# Single mutations in a helical minibinder against a nucleotidyltransferase

The starting design is a 73-residue minibinder that rests two helices against a mostly helical surface of its target, a nucleotidyltransferase or one domain of it.

Target sequence: MERLKLRYNDCRNAIKTLKIILDEKYSIIVRDATIQRFEYTFEAFWKFVKEFLREREGIVCNSPKKCFRELFSIGEVIGEKEATKLLEMVDDRNMTSHTYKEEVAQILFNWINGYYKLMEKTISKLDILMTI

Starting design: MSPRERRRSRRERLLKLIDRYIELRDIQYDWLENGGASEGDLRAIAAKIADVRAKMKAVLDEAEAFEAEEAAQ

Predicted structure:
């Protein structure tokens, strides 16, 4: 329980920092900071999902895709549309670890607001389930 | 088939597609990171991924149509 609460707090803090930069006036510096905060938020988010699944469901998952697959499989948190979008988010994040160019940075930036909303909605639903 | 059975069947089909999607993406990223694939191999796996994504989209469209029908009842 204490480890799950720590993961939750880390994820909430990361989401907050991402929201702040998403509200800033566009510049290349803001875009690059947004991508960096998205990467940290993504890590905090999937590790929170991992800990939730382990603690509350007894499910072990060792990658973001597997954890999101299992989150869908339990049937209480996300539906088909959310599951598909979470898997796409993993692949879009992984773009930064292969061949990274200016046009790829701009494409990823254009998706981040949608992914922020997806993560925020998902953590809010999990928070409700944690209090039950 | 009852509404509950249709939802269960759809979820099972999507889970199988998700598992195939994860498998294909893992292969693709291993090739991109570690090499060992030709341009032809990369194009072929991208096509397989696109096919799975199309099938997943069809399941999403089915889900939306079904829930719209249920809401109209």
């Amino acid at each position: 329980m204490e480890r799950l609460k720590l993961r939750y707090n880390d994820c909430r803090n990361a989401i907050k920092t991402l929201k702040i930069i998403l509200d800033e006036k566009y510049s290349i510096i803001v875009r690059d900071a947004t991508i960096q905060r998205f990467e940290y938020t993504f890590e905090a988010f999937w590790k929170f999902v991992k800990e939730f699944l382990r603690e509350r469901e007894g499910i072990v998952c060792n990658s973001p895709k597997k954890c999101f697959r299992e989150l869908f499989s339990i049937g209480e948190v996300i539906g088909e549309k959310e599951a598909t979008k979470l898997l796409e988010m993993v692949d879009d994040r992984n773009m930064t670890s292969h061949t990274y160019k200016e046009e790829v940075a701009q494409i990823l930036f254009n998706w981040i607001n949608g992914y922020y909303k997806l993560m925020e909605k998902t953590i809010s639903k999990l928070d409700i389930l944690m209090t039950i | 088939m009852s509404p509950r059975e249709r939802r269960r069947s759809r979820r099972e089909r999507l889970l199988k597609l998700i598992d195939r999607y994860i498998e294909l993406r893992d292969i693709q990223y291993d090739w991109l990171e570690n090499g060992g694939a030709s341009e032809g191999d990369l194009r072929a796996i991208a096509a397989k991924i696109a096919d799975v994504r199309a099938k997943m989209k069809a399941v999403l469209d089915e889900a939306e149509a079904f829930e719209a029908e249920e809401a109209a009842q």

The binder's first helix makes most of the contacts. Its Arg11, Leu14, Leu15 and Ile18 gather around target Phe72, while Tyr21, Ile22, Arg25 and Tyr29 continue the interface toward target Lys65, Asp91 and His98. Binder Arg10 and Asp19 form salt bridges with target Glu80 and Arg69, respectively. From the second helix, Arg53 pairs with target Glu88, and Leu60 lies against target Glu80 and Thr84.

All structures and outcomes here are computed predictions, not laboratory measurements. Each step makes one mutation in the template, the best design so far, and is compared with it.

## Step 1: Asparagine in place of Arg10

Asparagine at position 10 scores far below the starting design. The arginine forms a salt bridge with target Glu80, whereas asparagine makes no steady contact, probably because it is both short and uncharged.

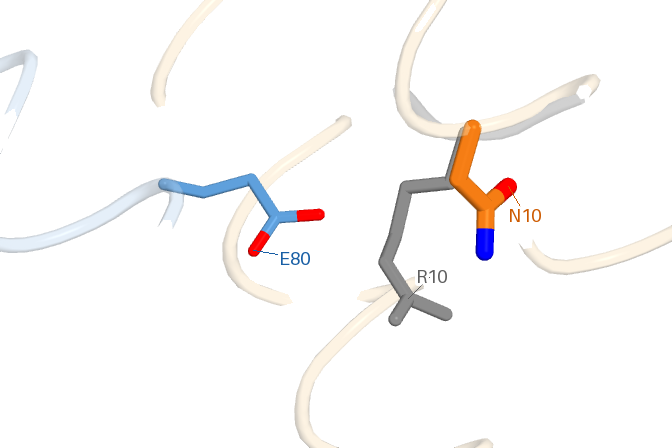
Asparagine in place of Arg10 beside target Glu80, with the old side chain gray, the new one orange and target residues blue. Each close-up shows one of several predicted models, with close polar atoms joined by dashes; the text follows the consensus of the predictions, so the two can differ.

## Step 2: Alanine in place of Leu14

This mutation is predicted to be very damaging. Leucine packs against target Phe72 and Glu80, but alanine reaches only Phe72, and binder Arg25 also loses its packing against target Lys65. A lone methyl group likely leaves the site underfilled.

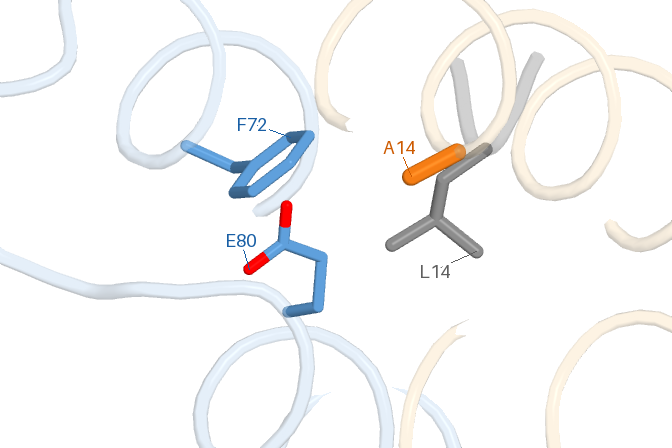
Alanine in place of Leu14, with target Phe72 and Glu80.

## Step 3: Valine in place of Ile18

The valine variant ranks far lower. One carbon smaller than isoleucine, it still meets target Arg69 and Leu87 but no longer Phe72, which suggests a close hydrophobic fit. Farther along the helix, Arg25 loses contact with target Lys65, and Tyr29 with target His98.

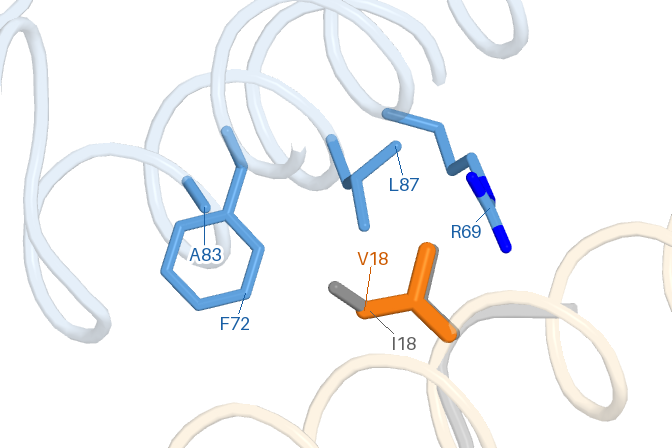
Valine in place of Ile18, with target Arg69, Phe72, Ala83 and Leu87.

## Step 4: Aspartate in place of Ile22

Aspartate here gives a much poorer predicted binder. Isoleucine lies against target Lys65 and Arg69, and the variant cannot be placed reliably on the target. Although both neighbors are positive, their long aliphatic stems may favor a nonpolar partner over a short acid.

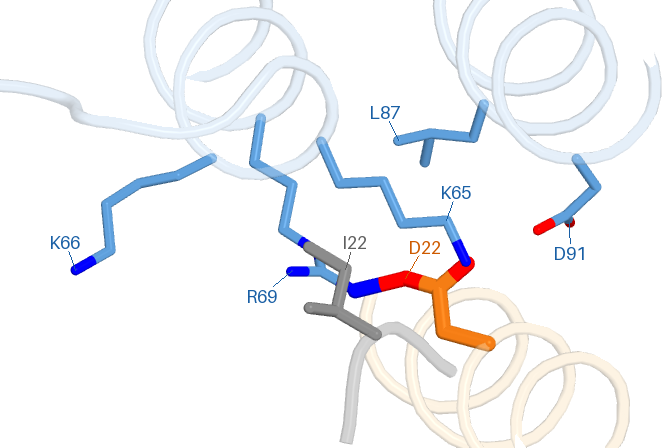
Aspartate in place of Ile22, with target Lys65, Lys66, Arg69, Leu87 and Asp91.

## Step 5: Leucine in place of Asp19

With leucine, the design is predicted to bind far worse. The carboxylate that pairs with target Arg69 is gone, and the binding arrangement becomes uncertain. A hydrocarbon side chain presumably cannot make up for that salt bridge.

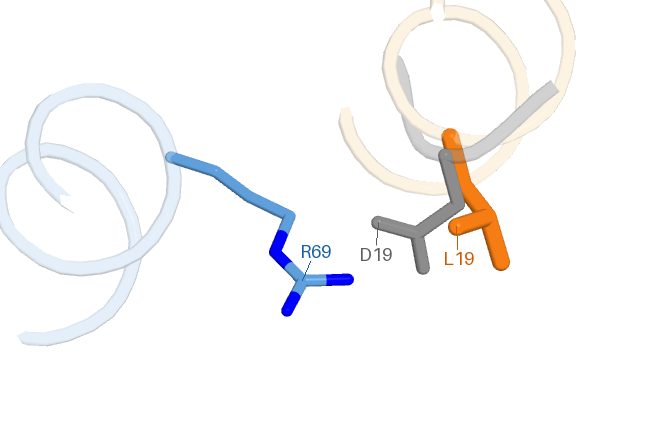
Leucine in place of Asp19, with target Arg69.

## Step 6: Glutamate in place of Asp26

Glutamate at this first-helix position ranks higher and is carried forward in the new template. Aspartate has no steady target contact, while the longer glutamate just grazes target Lys66. Meanwhile, binder Tyr21, Arg25 and Tyr29 lose packing against target Asp91, Lys65 and Asn94, respectively, so contacts alone do not explain the gain. Closer charge pairing and glutamate's greater helix propensity may contribute.

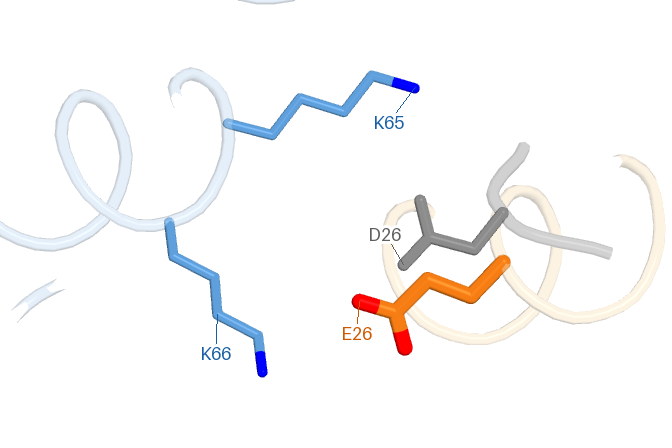
Glutamate in place of Asp26, with target Lys65 and Lys66.

## Step 7: Asparagine in place of Arg10

Repeated on the Glu26 template, this mutation again scores far lower. Asparagine now brushes target Glu80, but such a faint, neutral contact appears to be no substitute for the arginine's salt bridge.

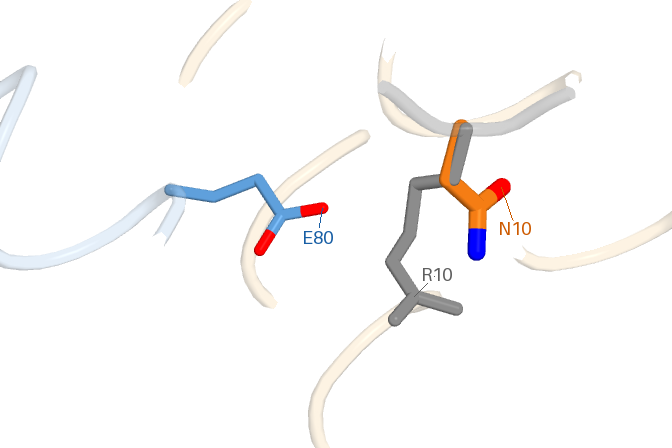
Asparagine in place of Arg10, with target Glu80.

## Step 8: Tyrosine in place of Ala63

Tyrosine at this second-helix position is predicted to be highly damaging. Alanine only skims target Glu80, whereas tyrosine packs against it. The added contact does not account for the decline, though the large, rigid ring may fit awkwardly.

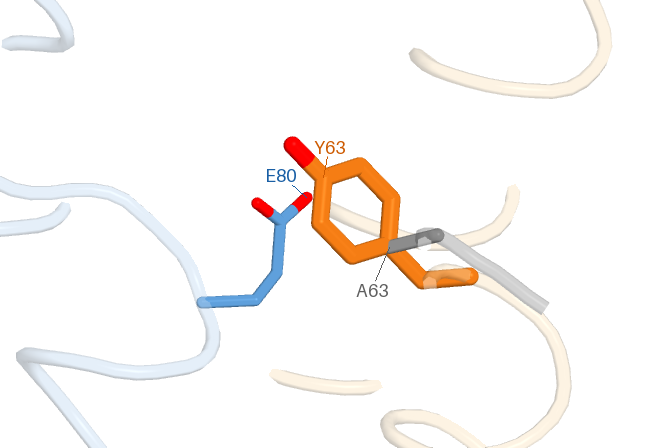
Tyrosine in place of Ala63, with target Glu80.

## Step 9: Tryptophan in place of Arg25

The tryptophan variant scores below the template. Arginine forms a salt bridge with target Asp91, although it also sits near the like charge of target Lys65. Tryptophan packs against Lys65 and gives up the bridge, while binder Arg53 gains one to Asp91. The original pairing seems to outweigh these compensations.

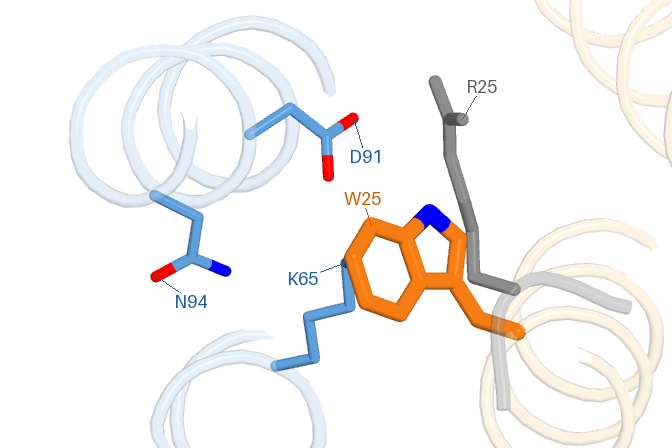
Tryptophan in place of Arg25, with target Lys65, Asp91 and Asn94.

## Step 10: Leucine in place of Ala63

Leucine at position 63 is predicted to be advantageous and joins Glu26 in the template. Where alanine scarcely reaches target Glu80, leucine packs against both Glu80 and Lys81. Binder Glu67 gains a salt bridge with Lys81, and Tyr21 regains its packing against target Asp91. Leucine may fit the aliphatic stems of Glu80 and Lys81 better than the bulkier tyrosine does.

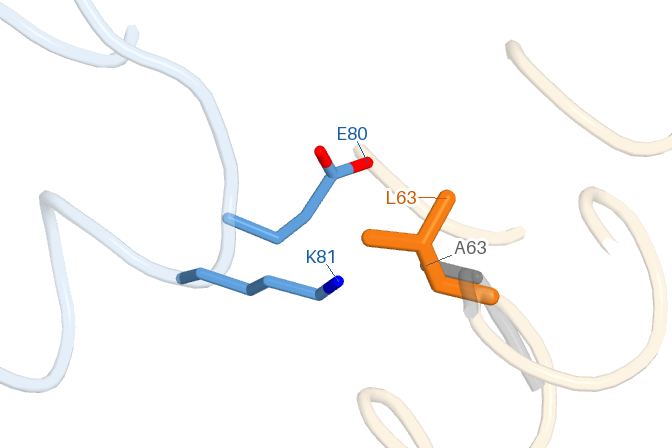
Leucine in place of Ala63, with target Glu80 and Lys81.

## Step 11: Glutamine in place of Glu26

Glutamine yields a poorer predicted binder. In the current template, Glu26 forms a full salt bridge with target Lys66, while the similarly sized but neutral glutamine holds no steady contact. Taken with the aspartate result, this suggests that both charge and reach matter.

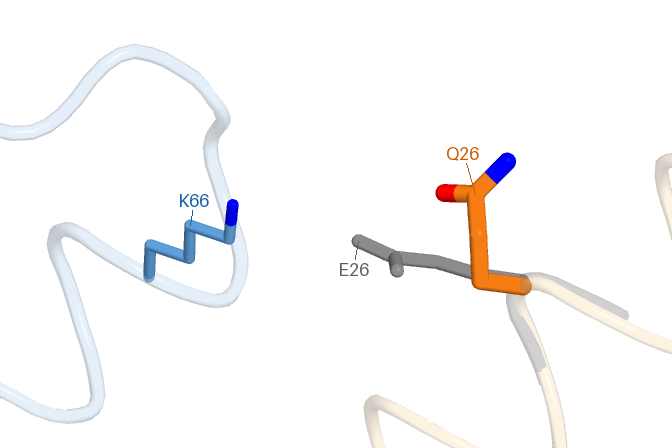
Glutamine in place of Glu26, with target Lys66.

## Step 12: Tyrosine in place of Glu67

This second-helix mutation ranks much lower. Glutamate's salt bridge with target Lys81 disappears, and tyrosine finds no lasting partner. The distant bridge between binder Glu26 and target Lys66 is also lost, so the cost may extend beyond the mutated site.

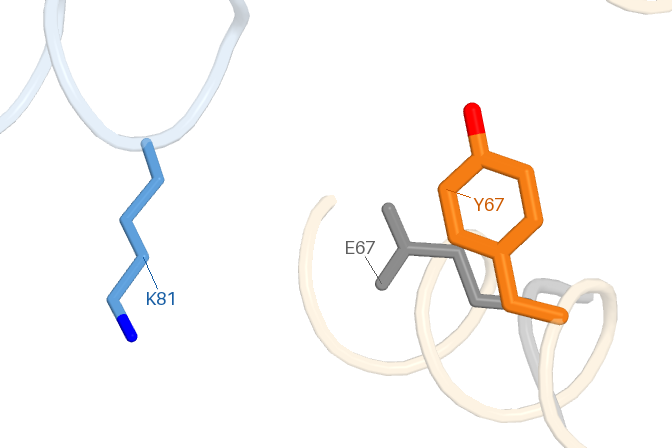
Tyrosine in place of Glu67, with target Lys81.

## Step 13: Alanine in place of Ile18

The alanine variant is predicted to bind much worse. Isoleucine spans target Arg69, Phe72 and Leu87, and without it no dependable binding geometry emerges. As with valine, the likely cause is too little hydrophobic bulk at the center of the interface.

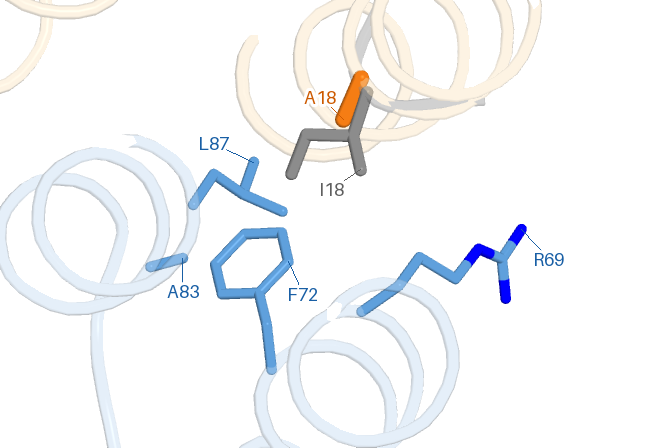
Alanine in place of Ile18, laid onto the template's pose, with target Arg69, Phe72, Ala83 and Leu87.

## Step 14: Valine in place of Ile22

Valine scores far below the template. Isoleucine packs against target Lys65 and Arg69, but the variant's position on the target is unresolved. Since valine is also nonpolar, hydrophobicity alone seems insufficient, and both it and aspartate may lack the necessary reach.

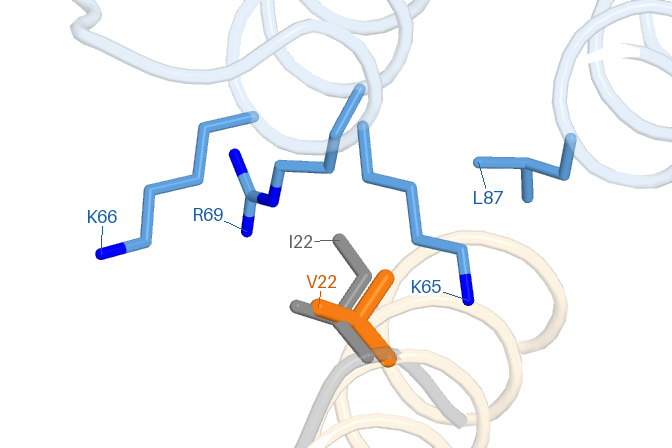
Valine in place of Ile22, with target Lys65, Lys66, Arg69 and Leu87.

## Step 15: Tryptophan in place of Leu14

Tryptophan here ranks far lower. It touches the same target residues as leucine does in this template, Phe72, Glu80 and Thr84, and binder Arg11 gains a hydrogen bond to the backbone of target Ser73. However, binder Leu15 loses contact with target Arg69, and Leu63 with Glu80. The indole may displace its neighbors, making it too large where alanine is too small.

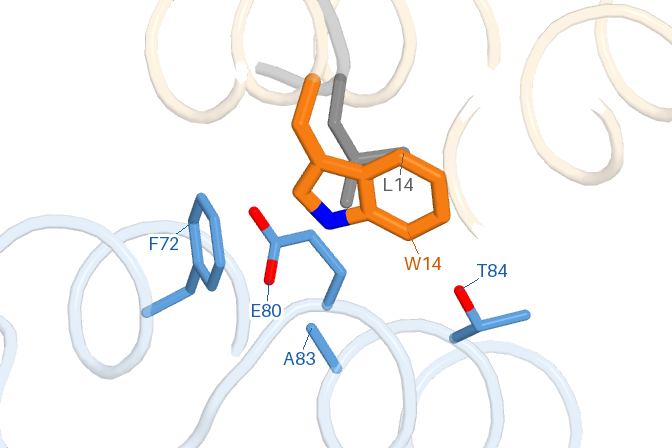
Tryptophan in place of Leu14, with target Phe72, Glu80, Ala83 and Thr84.

## Step 16: Glutamate in place of Asp19

Despite conserving the charge, glutamate is predicted to be severely damaging. Aspartate pairs with target Arg69, whereas the variant has no trustworthy docked structure. Together with the leucine result, this suggests that the site needs a carboxylate at aspartate's shorter length.

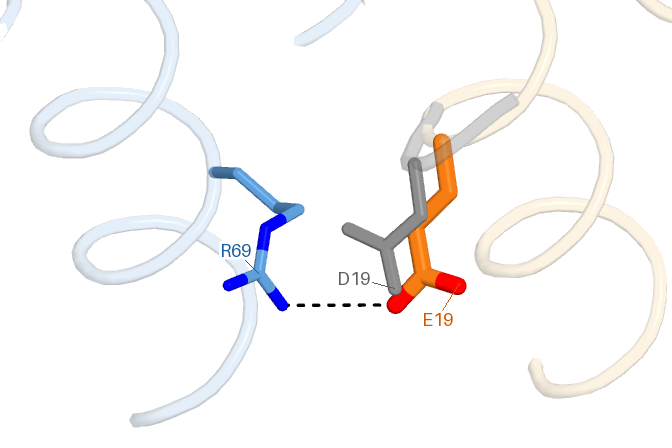
Glutamate in place of Asp19, with target Arg69.

## Step 17: Histidine in place of Arg11

The histidine variant is a poorer predicted binder. Like arginine, it packs against target Phe72 and hydrogen-bonds to its backbone, and it adds contact with target Ser73. The losses lie elsewhere: binder Arg10 and Leu63 part from target Glu80, and binder Met56, on the second helix, from target Thr84. The shorter side chain may keep its hydrogen bond only by shifting the binder.

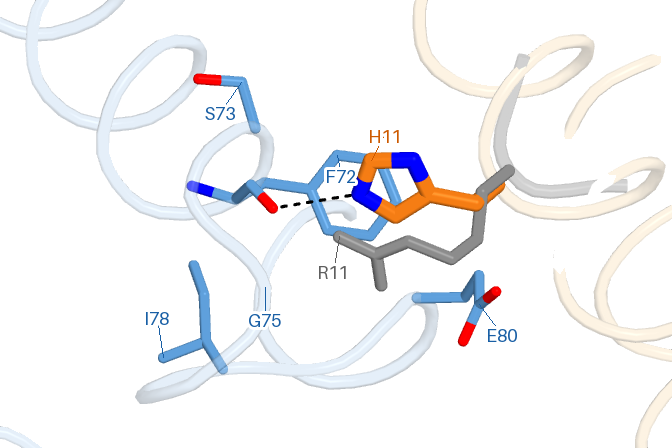
Histidine in place of Arg11, with target Phe72, Ser73, Gly75, Ile78 and Glu80.

## Step 18: Glutamate in place of Leu15

With glutamate, the design scores much lower. Leucine covers target Arg69, Phe72 and Ser73, and the variant cannot be docked with confidence. Burying a charge against the phenylalanine ring probably costs more than the nearby arginine can repay.

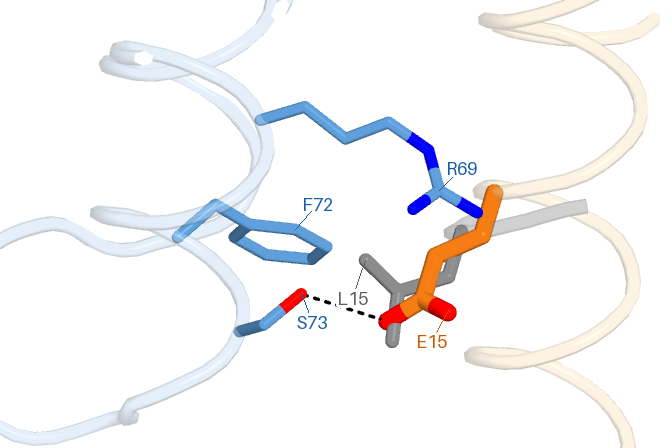
Glutamate in place of Leu15, with target Arg69, Phe72 and Ser73.

## Step 19: Valine in place of Arg11

The valine variant is predicted to bind far worse. Its placement on the target is uncertain, and its side chain cannot supply arginine's hydrogen bond to the backbone of target Phe72. Histidine, which keeps that bond, costs less, suggesting that a donor matters here.

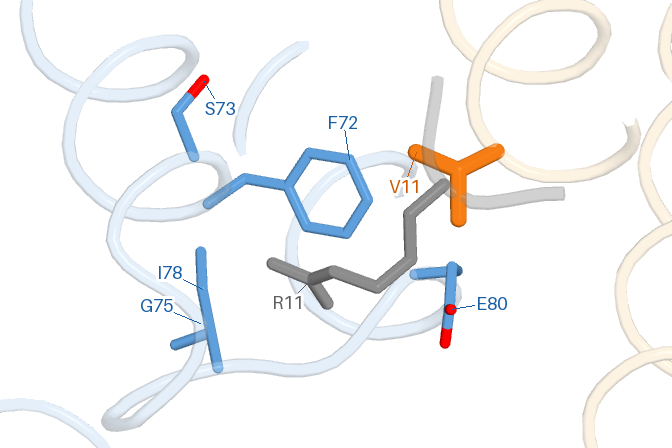
Valine in place of Arg11, with target Phe72, Ser73, Gly75, Ile78 and Glu80.

## The final design

The best design carries glutamate in place of Asp26 and leucine in place of Ala63. It ranks far above the starting design, and its interface is predicted with confidence.

Final design: MSPRERRRSRRERLLKLIDRYIELREIQYDWLENGGASEGDLRAIAAKIADVRAKMKAVLDELEAFEAEEAAQ

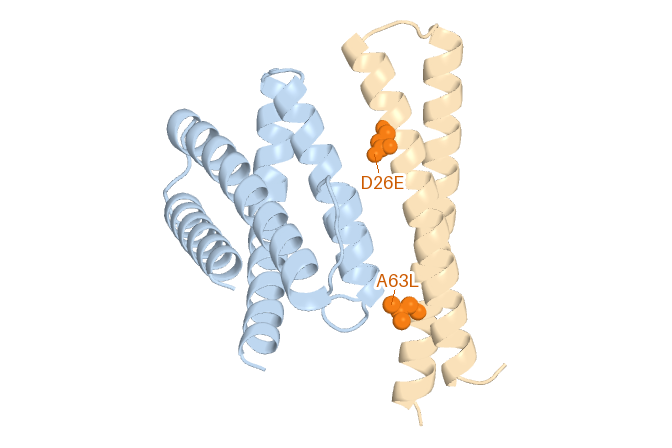
The whole final complex, with the target pale blue, the binder pale orange and side chains that differ from the start as orange spheres.

## What the target wants from a binder

The predictions favor a closely fitted nonpolar stripe on the binder's first helix: Leu14, Leu15 and Ile18 around target Phe72, and Ile22 against target Lys65 and Arg69. On the second helix, a medium-sized aliphatic residue, leucine, suits position 63 beside target Glu80 and Lys81. Binder position 11 favors a long hydrogen-bond donor directed at the Phe72 backbone.

Around this core, the predictions favor complementary charges of suitable length. Binder Arg10 and Arg25 meet target Glu80 and Asp91, while binder Asp19, Glu26 and Glu67 meet target Arg69, Lys66 and Lys81, respectively. Binder Tyr21, Tyr29, Arg53, Met56 and Leu60 also make contacts, but their preferences are untested.

The predictions disfavor shrinking binder positions 14, 18 or 22, placing acids at 15 or 22, introducing large aromatics at 14, 25, 63 or 67, and neutralizing the salt bridges. Even conservative mutations need care: glutamate is favored over aspartate at position 26, but the reverse holds at position 19.